# A helical minibinder against a PaaI family thioesterase

The starting design is a 63-residue minibinder with two helices, set against a PaaI family thioesterase from Bacteroidota. Every structure and binding outcome described here comes from computation, and none from measurement.

Target sequence: MIYKNSTIDNLHAINKGTMMETLGIEYLELRDGYVYARMLVKKELSQPFGFMHGGAGVAMAESVGGVGSAFIVGLDHNEIRGQQMSVNYLKVAKVDTYVYAKAEIIHRGGRTHVWNIDLRNEDDQLVLTCRLTNFIISRP

Starting design: SPEKERRRAELEARSEDLLQRIAAVKAQIRASSDEARRKALRKELHSLVAQVYNIIREFMRLN

The two are predicted to dock like this:
Amino acid sequence: MIYKNSTIDNLHAINKGTMMETLGIEYLELRDGYVYARMLVKKELSQPFGFMHGGAGVAMAESVGGVGSAFIVGLDHNEIRGQQMSVNYLKVAKVDTYVYAKAEIIHRGGRTHVWNIDLRNEDDQLVLTCRLTNFIISRP
Amino acid sequence: SPEKERRRAELEARSEDLLQRIAAVKAQIRASSDEARRKALRKELHSLVAQVYNIIREFMRLN
């Protein structure tokens, strides 16, 4: 289910001129502790054999987890910084198809968030699964 | 609720203004070669982005 609202448009607007725009990350849903997004596997995101480069998937995963944490805590008095990420690469995603990222928070600490982030291809196969730890750095 | 609709309209107007200011600050950073000025502009950019996130979080509370 995809819906358009001011929240989604604001996220895309602040990403103009950044790597997230270059990757083409499209946010579909943002809720407390949940982010759903997609990305077209453009030829520029491919590896030589016509599949998505695994690093593009990792960059997407880190981006959606960062947005998820920023939404939860706000940025007035907090900075979100990626600390650690582990990734298992399981299936391929073809050029000119979409991958879909589902980020779900699994630990919401005062100083750390831990997210599970799964990317699935158009056949609903798990392309990669990721565990991301973000530091929540307090700034008075 | 009429009160909720008024607040949504206020938040939409504020976010449109903030996004225009964000675009302007980004352009100023690209145009500046003075590191002290670039540092000040990045601090302003951070503040503007934080304000957009506050609007996003408030939109979700109005549901």
């Amino acid at each position: 289910m995809i819906y358009k609202n001011s929240t989604i448009d604001n996220l895309h607007a602040i990403n103009k001129g950044t790597m997230m725009e270059t990757l083409g990350i499209e946010y579909l849903e943002l809720r407390d502790g949940y982010v759903y997004a997609r990305m077209l596997v453009k030829k520029e995101l491919s590896q030589p054999f016509g599949f998505m480069h695994g690093g593009a998937g990792v960059a997407m995963a880190e981006s959606v987890g960062g947005v998820g944490s920023a939404f939860i805590v706000g940025l007035d008095h907090n900075e979100i910084r990626g600390q650690q990420m582990s990734v298992n690469y399981l299936k391929v995603a073809k050029v000119d198809t979409y991958v879909y990222a589902k980020a779900e928070i699994i630990h919401r600490g005062g100083r750390t968030h831990v997210w599970n982030i799964d990317l699935r291809n158009e056949d609903d196969q798990l392309v990669l699964t990721c565990r991301l730890t973000n530091f929540i750095i307090s700034r008075p | 609720s009429p009160e909720k609709e008024r607040r949504r309209a206020e938040l939409e107007a504020r976010s449109e203004d903030l996004l225009q200011r964000i675009a302007a600050v980004k352009a100023q950073i690209r145009a500046s070669s003075d590191e002290a000025r670039r540092k000040a502009l990045r601090k302003e950019l951070h503040s503007l982005v934080a304000q957009v996130y506050n609007i996003i979080r408030e939109f979700m509370r109005l549901n």

The binder's second helix supplies most of the contacts. Its Val52, Tyr53 and Ile56 cover a largely nonpolar patch formed by target Leu11, Ile14, Ala70, Phe71 and Leu75, while its Asn54 and Arg57 make hydrogen bonds nearby. From the first helix, Leu19 and Lys26 reach the target between Asn10 and Lys16.

Each variant edits the working design, the best binder so far, and is compared with it.

## 1. Position 59

Glutamine in place of Phe59 makes predicted binding stronger. On the second helix, phenylalanine rests against target Ser6, whereas glutamine hydrogen-bonds to Ser6, Thr7 and Asn10. A polar side chain probably suits this polar stretch better than an aromatic ring does. Gln59 joins the working design.

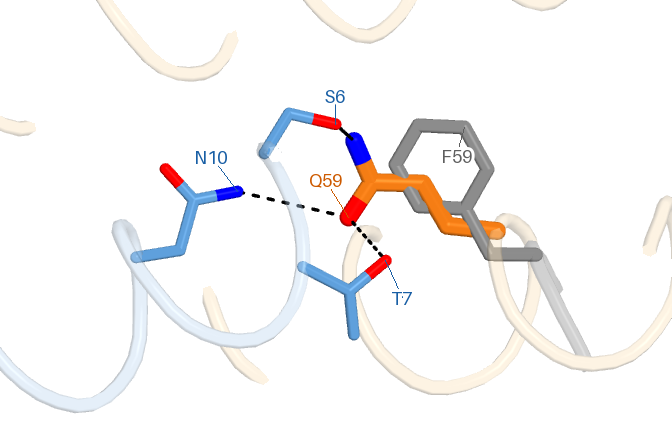
Glutamine (orange) in place of Phe59 (gray), with target Ser6, Thr7 and Asn10 (blue). Dashes in these pictures mark polar contacts in a single prediction; the description keeps to bonds found in a majority of the models.

## 2. Position 54

With aspartate in place of Asn54, predicted binding is about the same. The hydrogen bond to target Asp76 gives way to two negative charges close together. That looks unfavorable, and the contacts do not explain why it is tolerated. Asn54 stays.

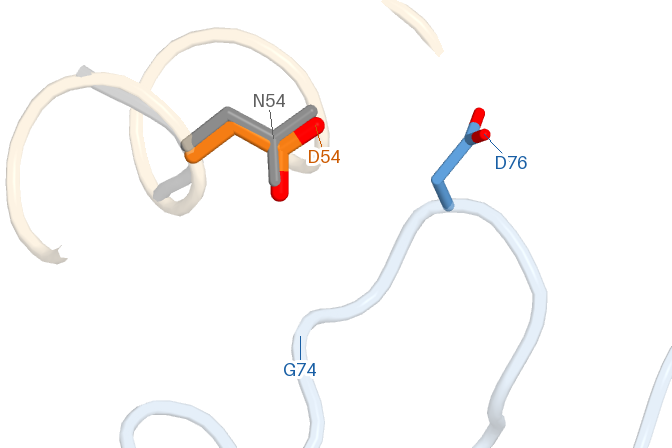
Aspartate in place of Asn54, with target Gly74 and Asp76.

## 3. Positions 26 and 60

Arginine in place of Lys26, together with valine in place of Met60, gives stronger predicted binding. Lysine hydrogen-bonds to the backbone of target Ile14 and Lys16, and arginine here only to that of Ile14. Valine keeps methionine's contact with target Phe71 and exchanges Thr7 for Tyr3. Neither edit can be credited alone, and both are carried forward.

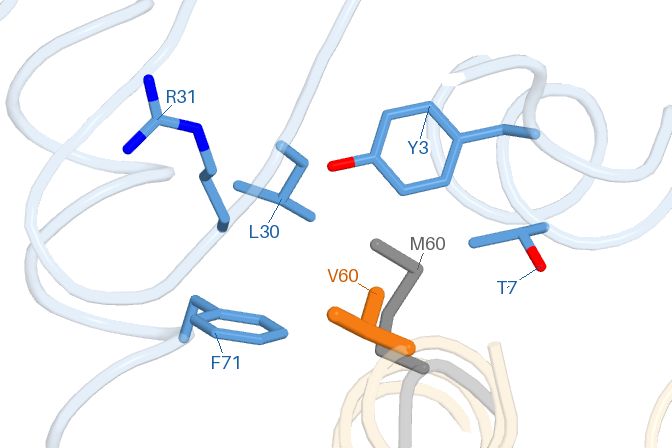
Valine in place of Met60, with target Tyr3, Thr7, Leu30, Arg31 and Phe71.

## 4. Position 50

Predicted binding is much weaker with histidine in place of Ala50. Both touch target Leu75, and histidine adds a hydrogen bond to its backbone. However, binder His46 loses its own bond to that backbone, and binder Tyr53 and Ile56 lose contact with target Phe71. The larger side chain seems to disturb the seating of the second helix, so Ala50 is retained.

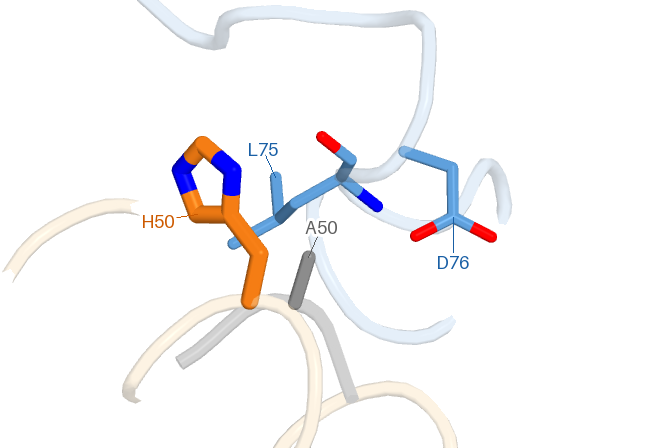
Histidine in place of Ala50, with target Leu75 and Asp76.

## 5. Positions 55 and 57

Lysine in place of Ile55 and histidine in place of Arg57 leave predicted binding much weaker. In the working design, Ile55 only grazes target Asn10, while Arg57 hydrogen-bonds to the backbone of target Phe71 and Ile72 and lies against Phe71 and Gly74. The variant cannot be placed reliably on the target, so its contacts are unknown. Both edits are dropped.

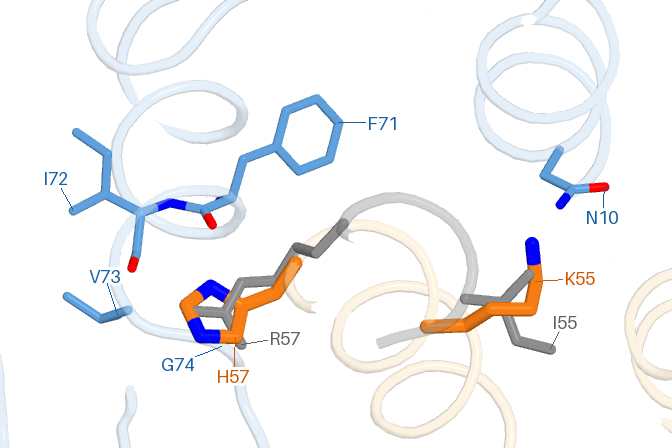
Histidine in place of Arg57 and lysine in place of Ile55, with target Asn10 and Phe71 through Gly74.

## 6. Positions 50 and 52

With arginine in place of Ala50 and alanine in place of Val52, predicted binding is much weaker. Arginine keeps the contact with target Leu75 and bonds to the backbone of Asn78, but brings its positive charge close to target Arg139. Ala52 retains valine's contact with target Ile14 and loses Asn10. Binder His46 again loses its bond, and binder Tyr53 leaves target Ala70. Crowding, repulsion and lost packing may all contribute, and neither edit is kept.

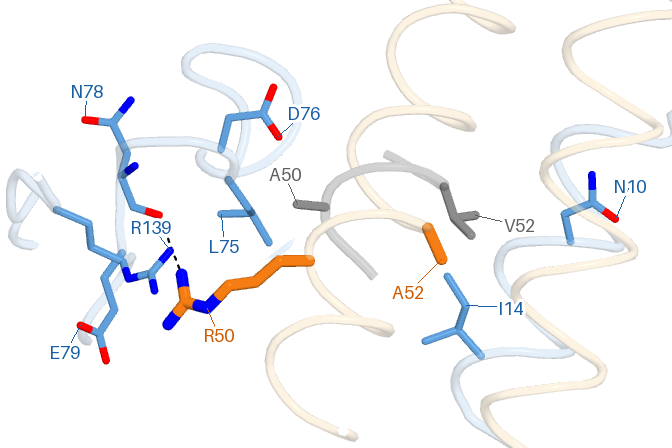
Arginine in place of Ala50 and alanine in place of Val52, with target Asn10, Ile14, Leu75, Asn78 and Arg139.

## 7. Position 12

Glutamine in place of Glu12 leaves predicted binding essentially unchanged. On the first helix, a simple contact with target Ser6 becomes a hydrogen bond, while binder Val49 loses touch with target Ile14. The negative charge appears dispensable, but removing it brings no gain, and Glu12 remains.

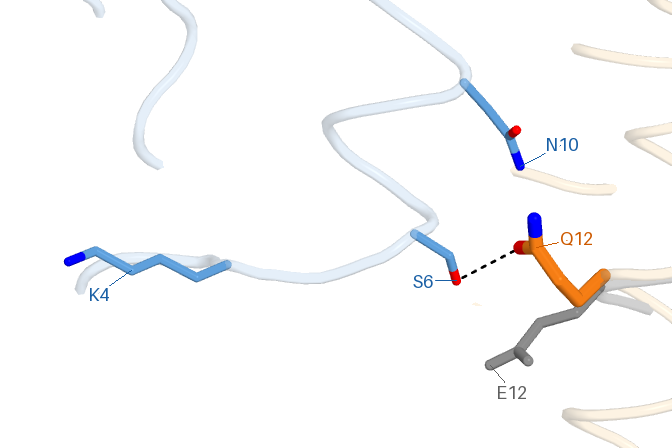
Glutamine in place of Glu12, with target Lys4, Ser6 and Asn10.

## 8. Position 46

Tyrosine in place of His46 makes no appreciable difference to predicted binding. Histidine bonds to the backbone of target Leu75 and touches Arg139. Tyrosine lies against both and bonds to the backbone of Asn78 instead. One polar aromatic side chain apparently stands in for the other, and the working design keeps His46.

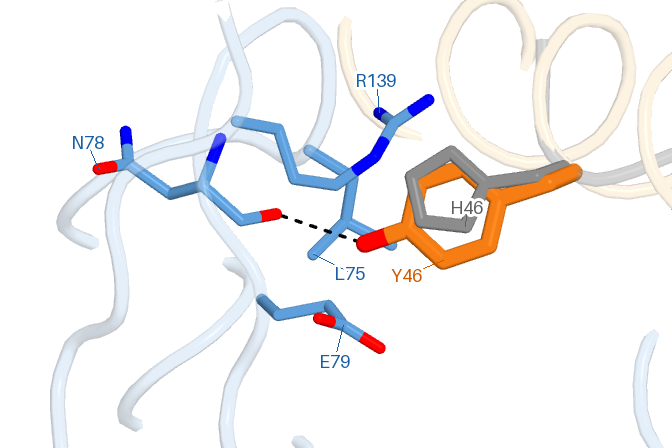
Tyrosine in place of His46, with target Leu75, Asn78, Glu79 and Arg139.

## 9. Positions 55 and 57

Phenylalanine in place of Ile55, paired with glycine in place of Arg57, makes predicted binding much weaker. As in variant 5, no dependable bound arrangement emerges. Glycine has no side chain to reach target Phe71 and Ile72 and tends to destabilize helices, but the added bulk at position 55, near target Asn10, could also matter. The pair is discarded.

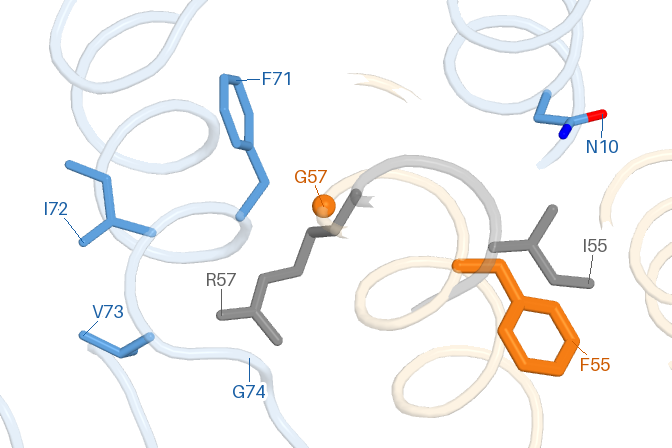
Glycine in place of Arg57 and phenylalanine in place of Ile55, with target Asn10 and Phe71 through Gly74.

## 10. Position 50

With isoleucine in place of Ala50, predicted binding is much weaker. Isoleucine touches target Asp76 as well as Leu75, yet binder His46 loses its backbone bond and binder Val49 its contact with target Ile14. Aromatic, charged and aliphatic replacements have now fared alike, which suggests that size is the difficulty. Ala50 stays.

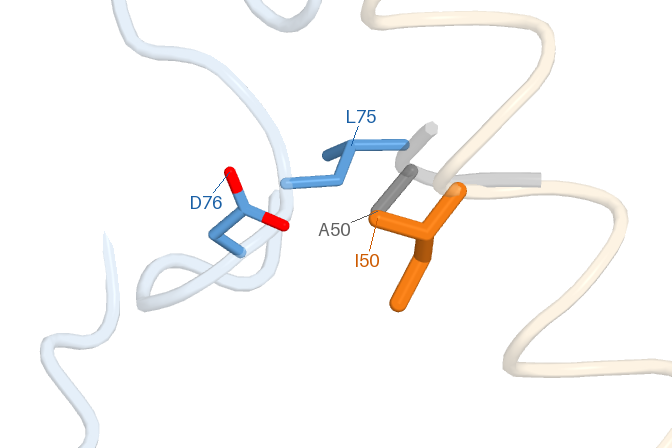
Isoleucine in place of Ala50, with target Leu75 and Asp76.

## 11. Position 8

Predicted binding holds level with glutamine in place of Arg8. Neither side chain makes a persistent contact with the target from this first-helix position, although binder Glu12 gains a hydrogen bond to target Ser6. The edit is not adopted.

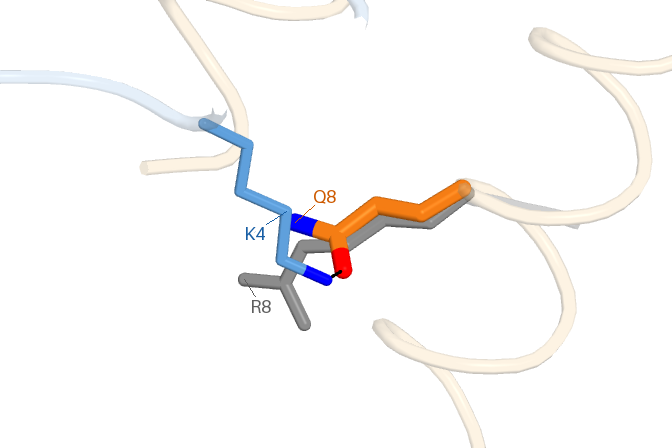
Glutamine in place of Arg8, with target Lys4.

## 12. Positions 49 and 59

Isoleucine in place of Val49 and serine in place of Gln59 yield about the same predicted binding. Position 49 trades contact with target Ile14 for a glancing one with Leu75. Serine merely brushes target Ser6 and Thr7, without glutamine's hydrogen bonds. Unless the edits offset each other, the gain in variant 1 may owe more to removing phenylalanine than to those bonds. Val49 and Gln59 remain.

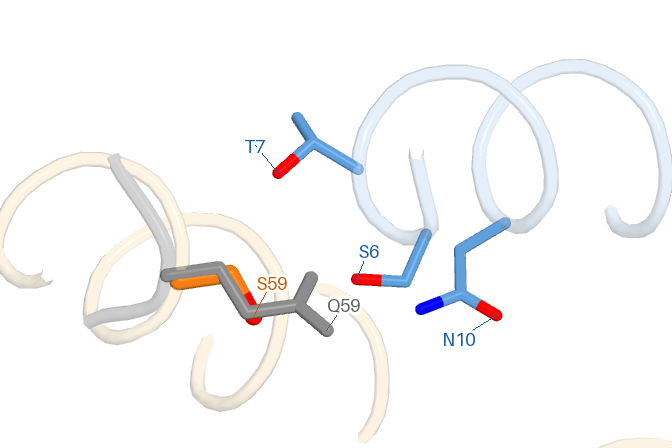
Serine in place of Gln59, with target Ser6, Thr7 and Asn10.

## 13. Position 56

Methionine in place of Ile56 strengthens predicted binding. Both contact target Asn10 and Leu11, but methionine reaches Thr7 and gives up Phe71. Binder Leu19 also regains contact with target Asn10. A flexible, unbranched side chain plausibly fits this target helix better than a branched one. Met56 enters the working design.

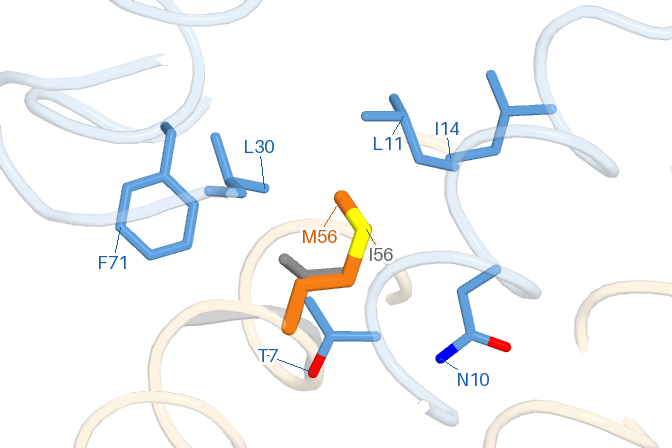
Methionine in place of Ile56, with target Thr7, Asn10, Leu11 and Phe71.

## 14. Position 15

Predicted binding is weaker with aspartate in place of Ser15. Both hydrogen-bond to target Asn10 from the first helix, and aspartate also presses against it, so no lost contact explains the result. Partly burying a charge without an opposite charge to pair with may be the cost. Ser15 is kept.

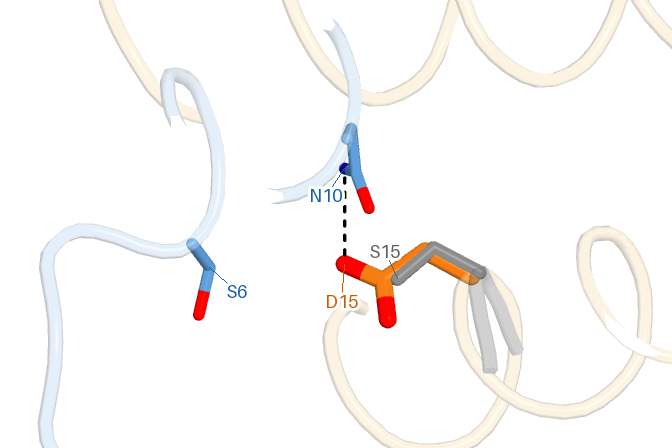
Aspartate in place of Ser15, with target Ser6 and Asn10.

## 15. Positions 26 and 56

Tyrosine in place of Arg26 with alanine in place of Met56 gives much weaker predicted binding. Tyrosine preserves the bonds that arginine now makes to the backbone of target Ile14 and Lys16. Alanine touches only target Phe71, leaving Thr7, Asn10 and Leu11. Binder Leu19, Tyr53 and Gln59 each lose an interaction, although Glu12 and Ser15 gain bonds to target Ser6. Lost packing at position 56 is a plausible cause, but the edits are not tested separately. Neither is carried forward.

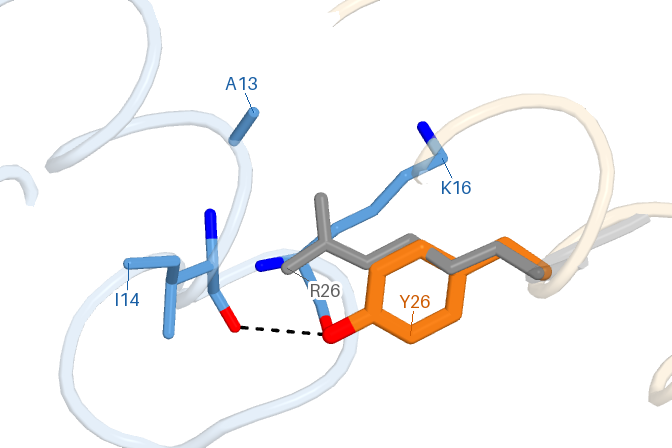
Tyrosine in place of Arg26, with target Ala13, Ile14 and Lys16, and the old binder laid onto the new pose.

## 16. Position 57

Leucine in place of Arg57 weakens predicted binding. It still meets target Phe71 but loses the contact with Gly74 and the backbone bonds to Phe71 and Ile72. This shorter, nonpolar side chain apparently offers too little in exchange, and Arg57 stays.

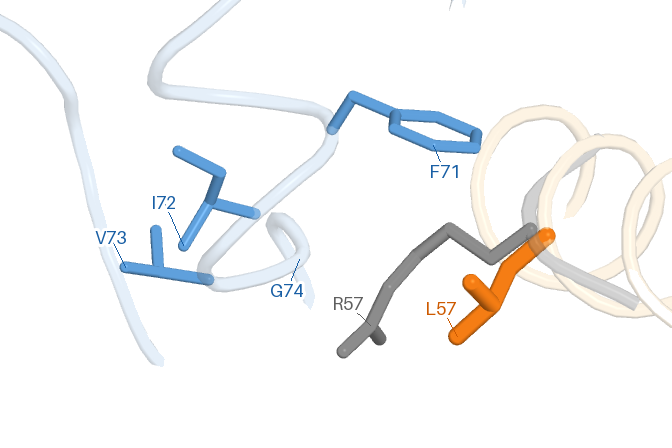
Leucine in place of Arg57, with target Phe71, Ile72, Val73 and Gly74.

## 17. Position 57

With tyrosine in place of Arg57, predicted binding is about the same. Like leucine, it retains only the contact with target Phe71, so arginine's hydrogen bonds are not indispensable. A broad ring against Phe71 may compensate where leucine cannot. The working design retains Arg57.

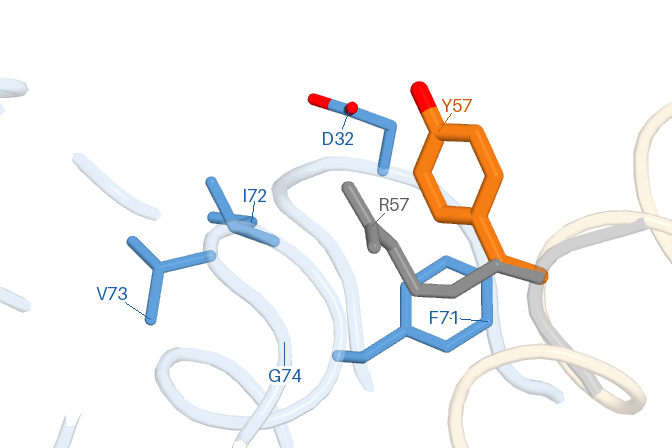
Tyrosine in place of Arg57, with target Asp32 and Phe71 through Gly74.

## 18. Positions 23 and 36

Aspartate in place of Ala23 and glutamate in place of Ala36 leave predicted binding largely unaltered. Neither alanine engages the target, nor does Glu36, but Asp23 forms a salt bridge with target Lys16. If exposed to water, such a pairing may gain little over the hydration it displaces. Both alanines remain.

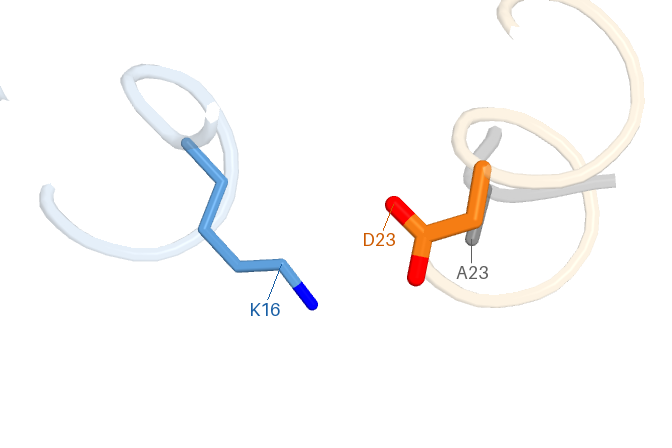
Aspartate in place of Ala23, with target Lys16.

## 19. Position 53

Glycine in place of Tyr53 makes predicted binding weaker. Tyrosine spans target Ile14, Ala70, Phe71 and Leu75, and glycine keeps none of these contacts. Binder Arg57 also leaves target Gly74. The edit probably uncovers the nonpolar patch and may loosen the helix, so Tyr53 is retained.

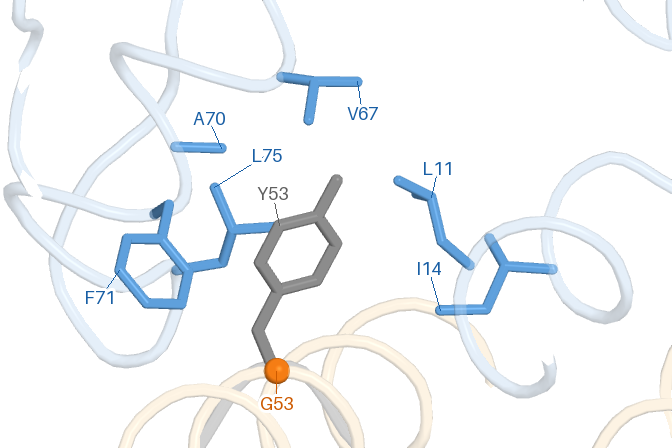
Glycine in place of Tyr53, with target Leu11, Ile14, Val67, Ala70, Phe71 and Leu75.

## The final design and what the target favors

The best design is variant 13, which differs from the start at Arg26, Met56, Gln59 and Val60. Its predicted binding is much stronger than the starting design's, and its interface is modelled with confidence.

Final design: SPEKERRRAELEARSEDLLQRIAAVRAQIRASSDEARRKALRKELHSLVAQVYNIMREQVRLN

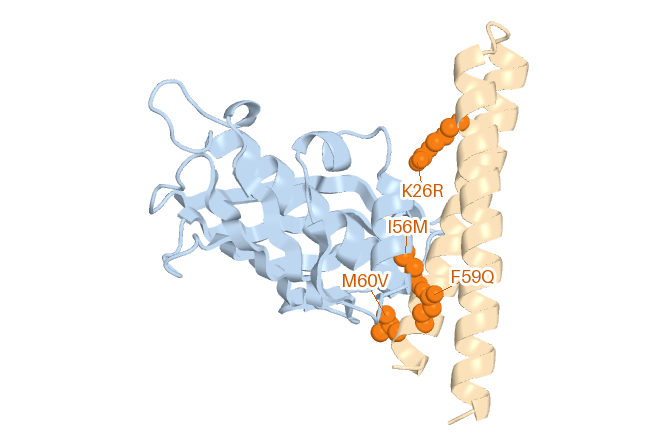
The final complex, with the target pale blue, the binder pale orange and the side chains that differ from the start as orange spheres.

The predictions favor an interface carried by the binder's second helix, with a large ring at position 53 over the nonpolar patch and a flexible hydrophobic side chain at 56 against target Thr7, Asn10 and Leu11. Beside target Phe71, position 57 does best with arginine or tyrosine. Position 59 favors a polar residue near target Ser6, and position 50 a small one beside Leu75. On the first helix, neutral serine at 15 suits target Asn10. Arg26 and Val60 are supported only as a pair.

The predictions argue against bulk at binder position 50, aspartate at 15, glycine at 53 and leucine at 57. They also discourage both joint edits tried at 55 and 57, and alanine at 56 combined with tyrosine at 26. A new hydrogen bond or salt bridge does not by itself ensure stronger predicted binding, least of all when neighboring contacts are lost to make room for it.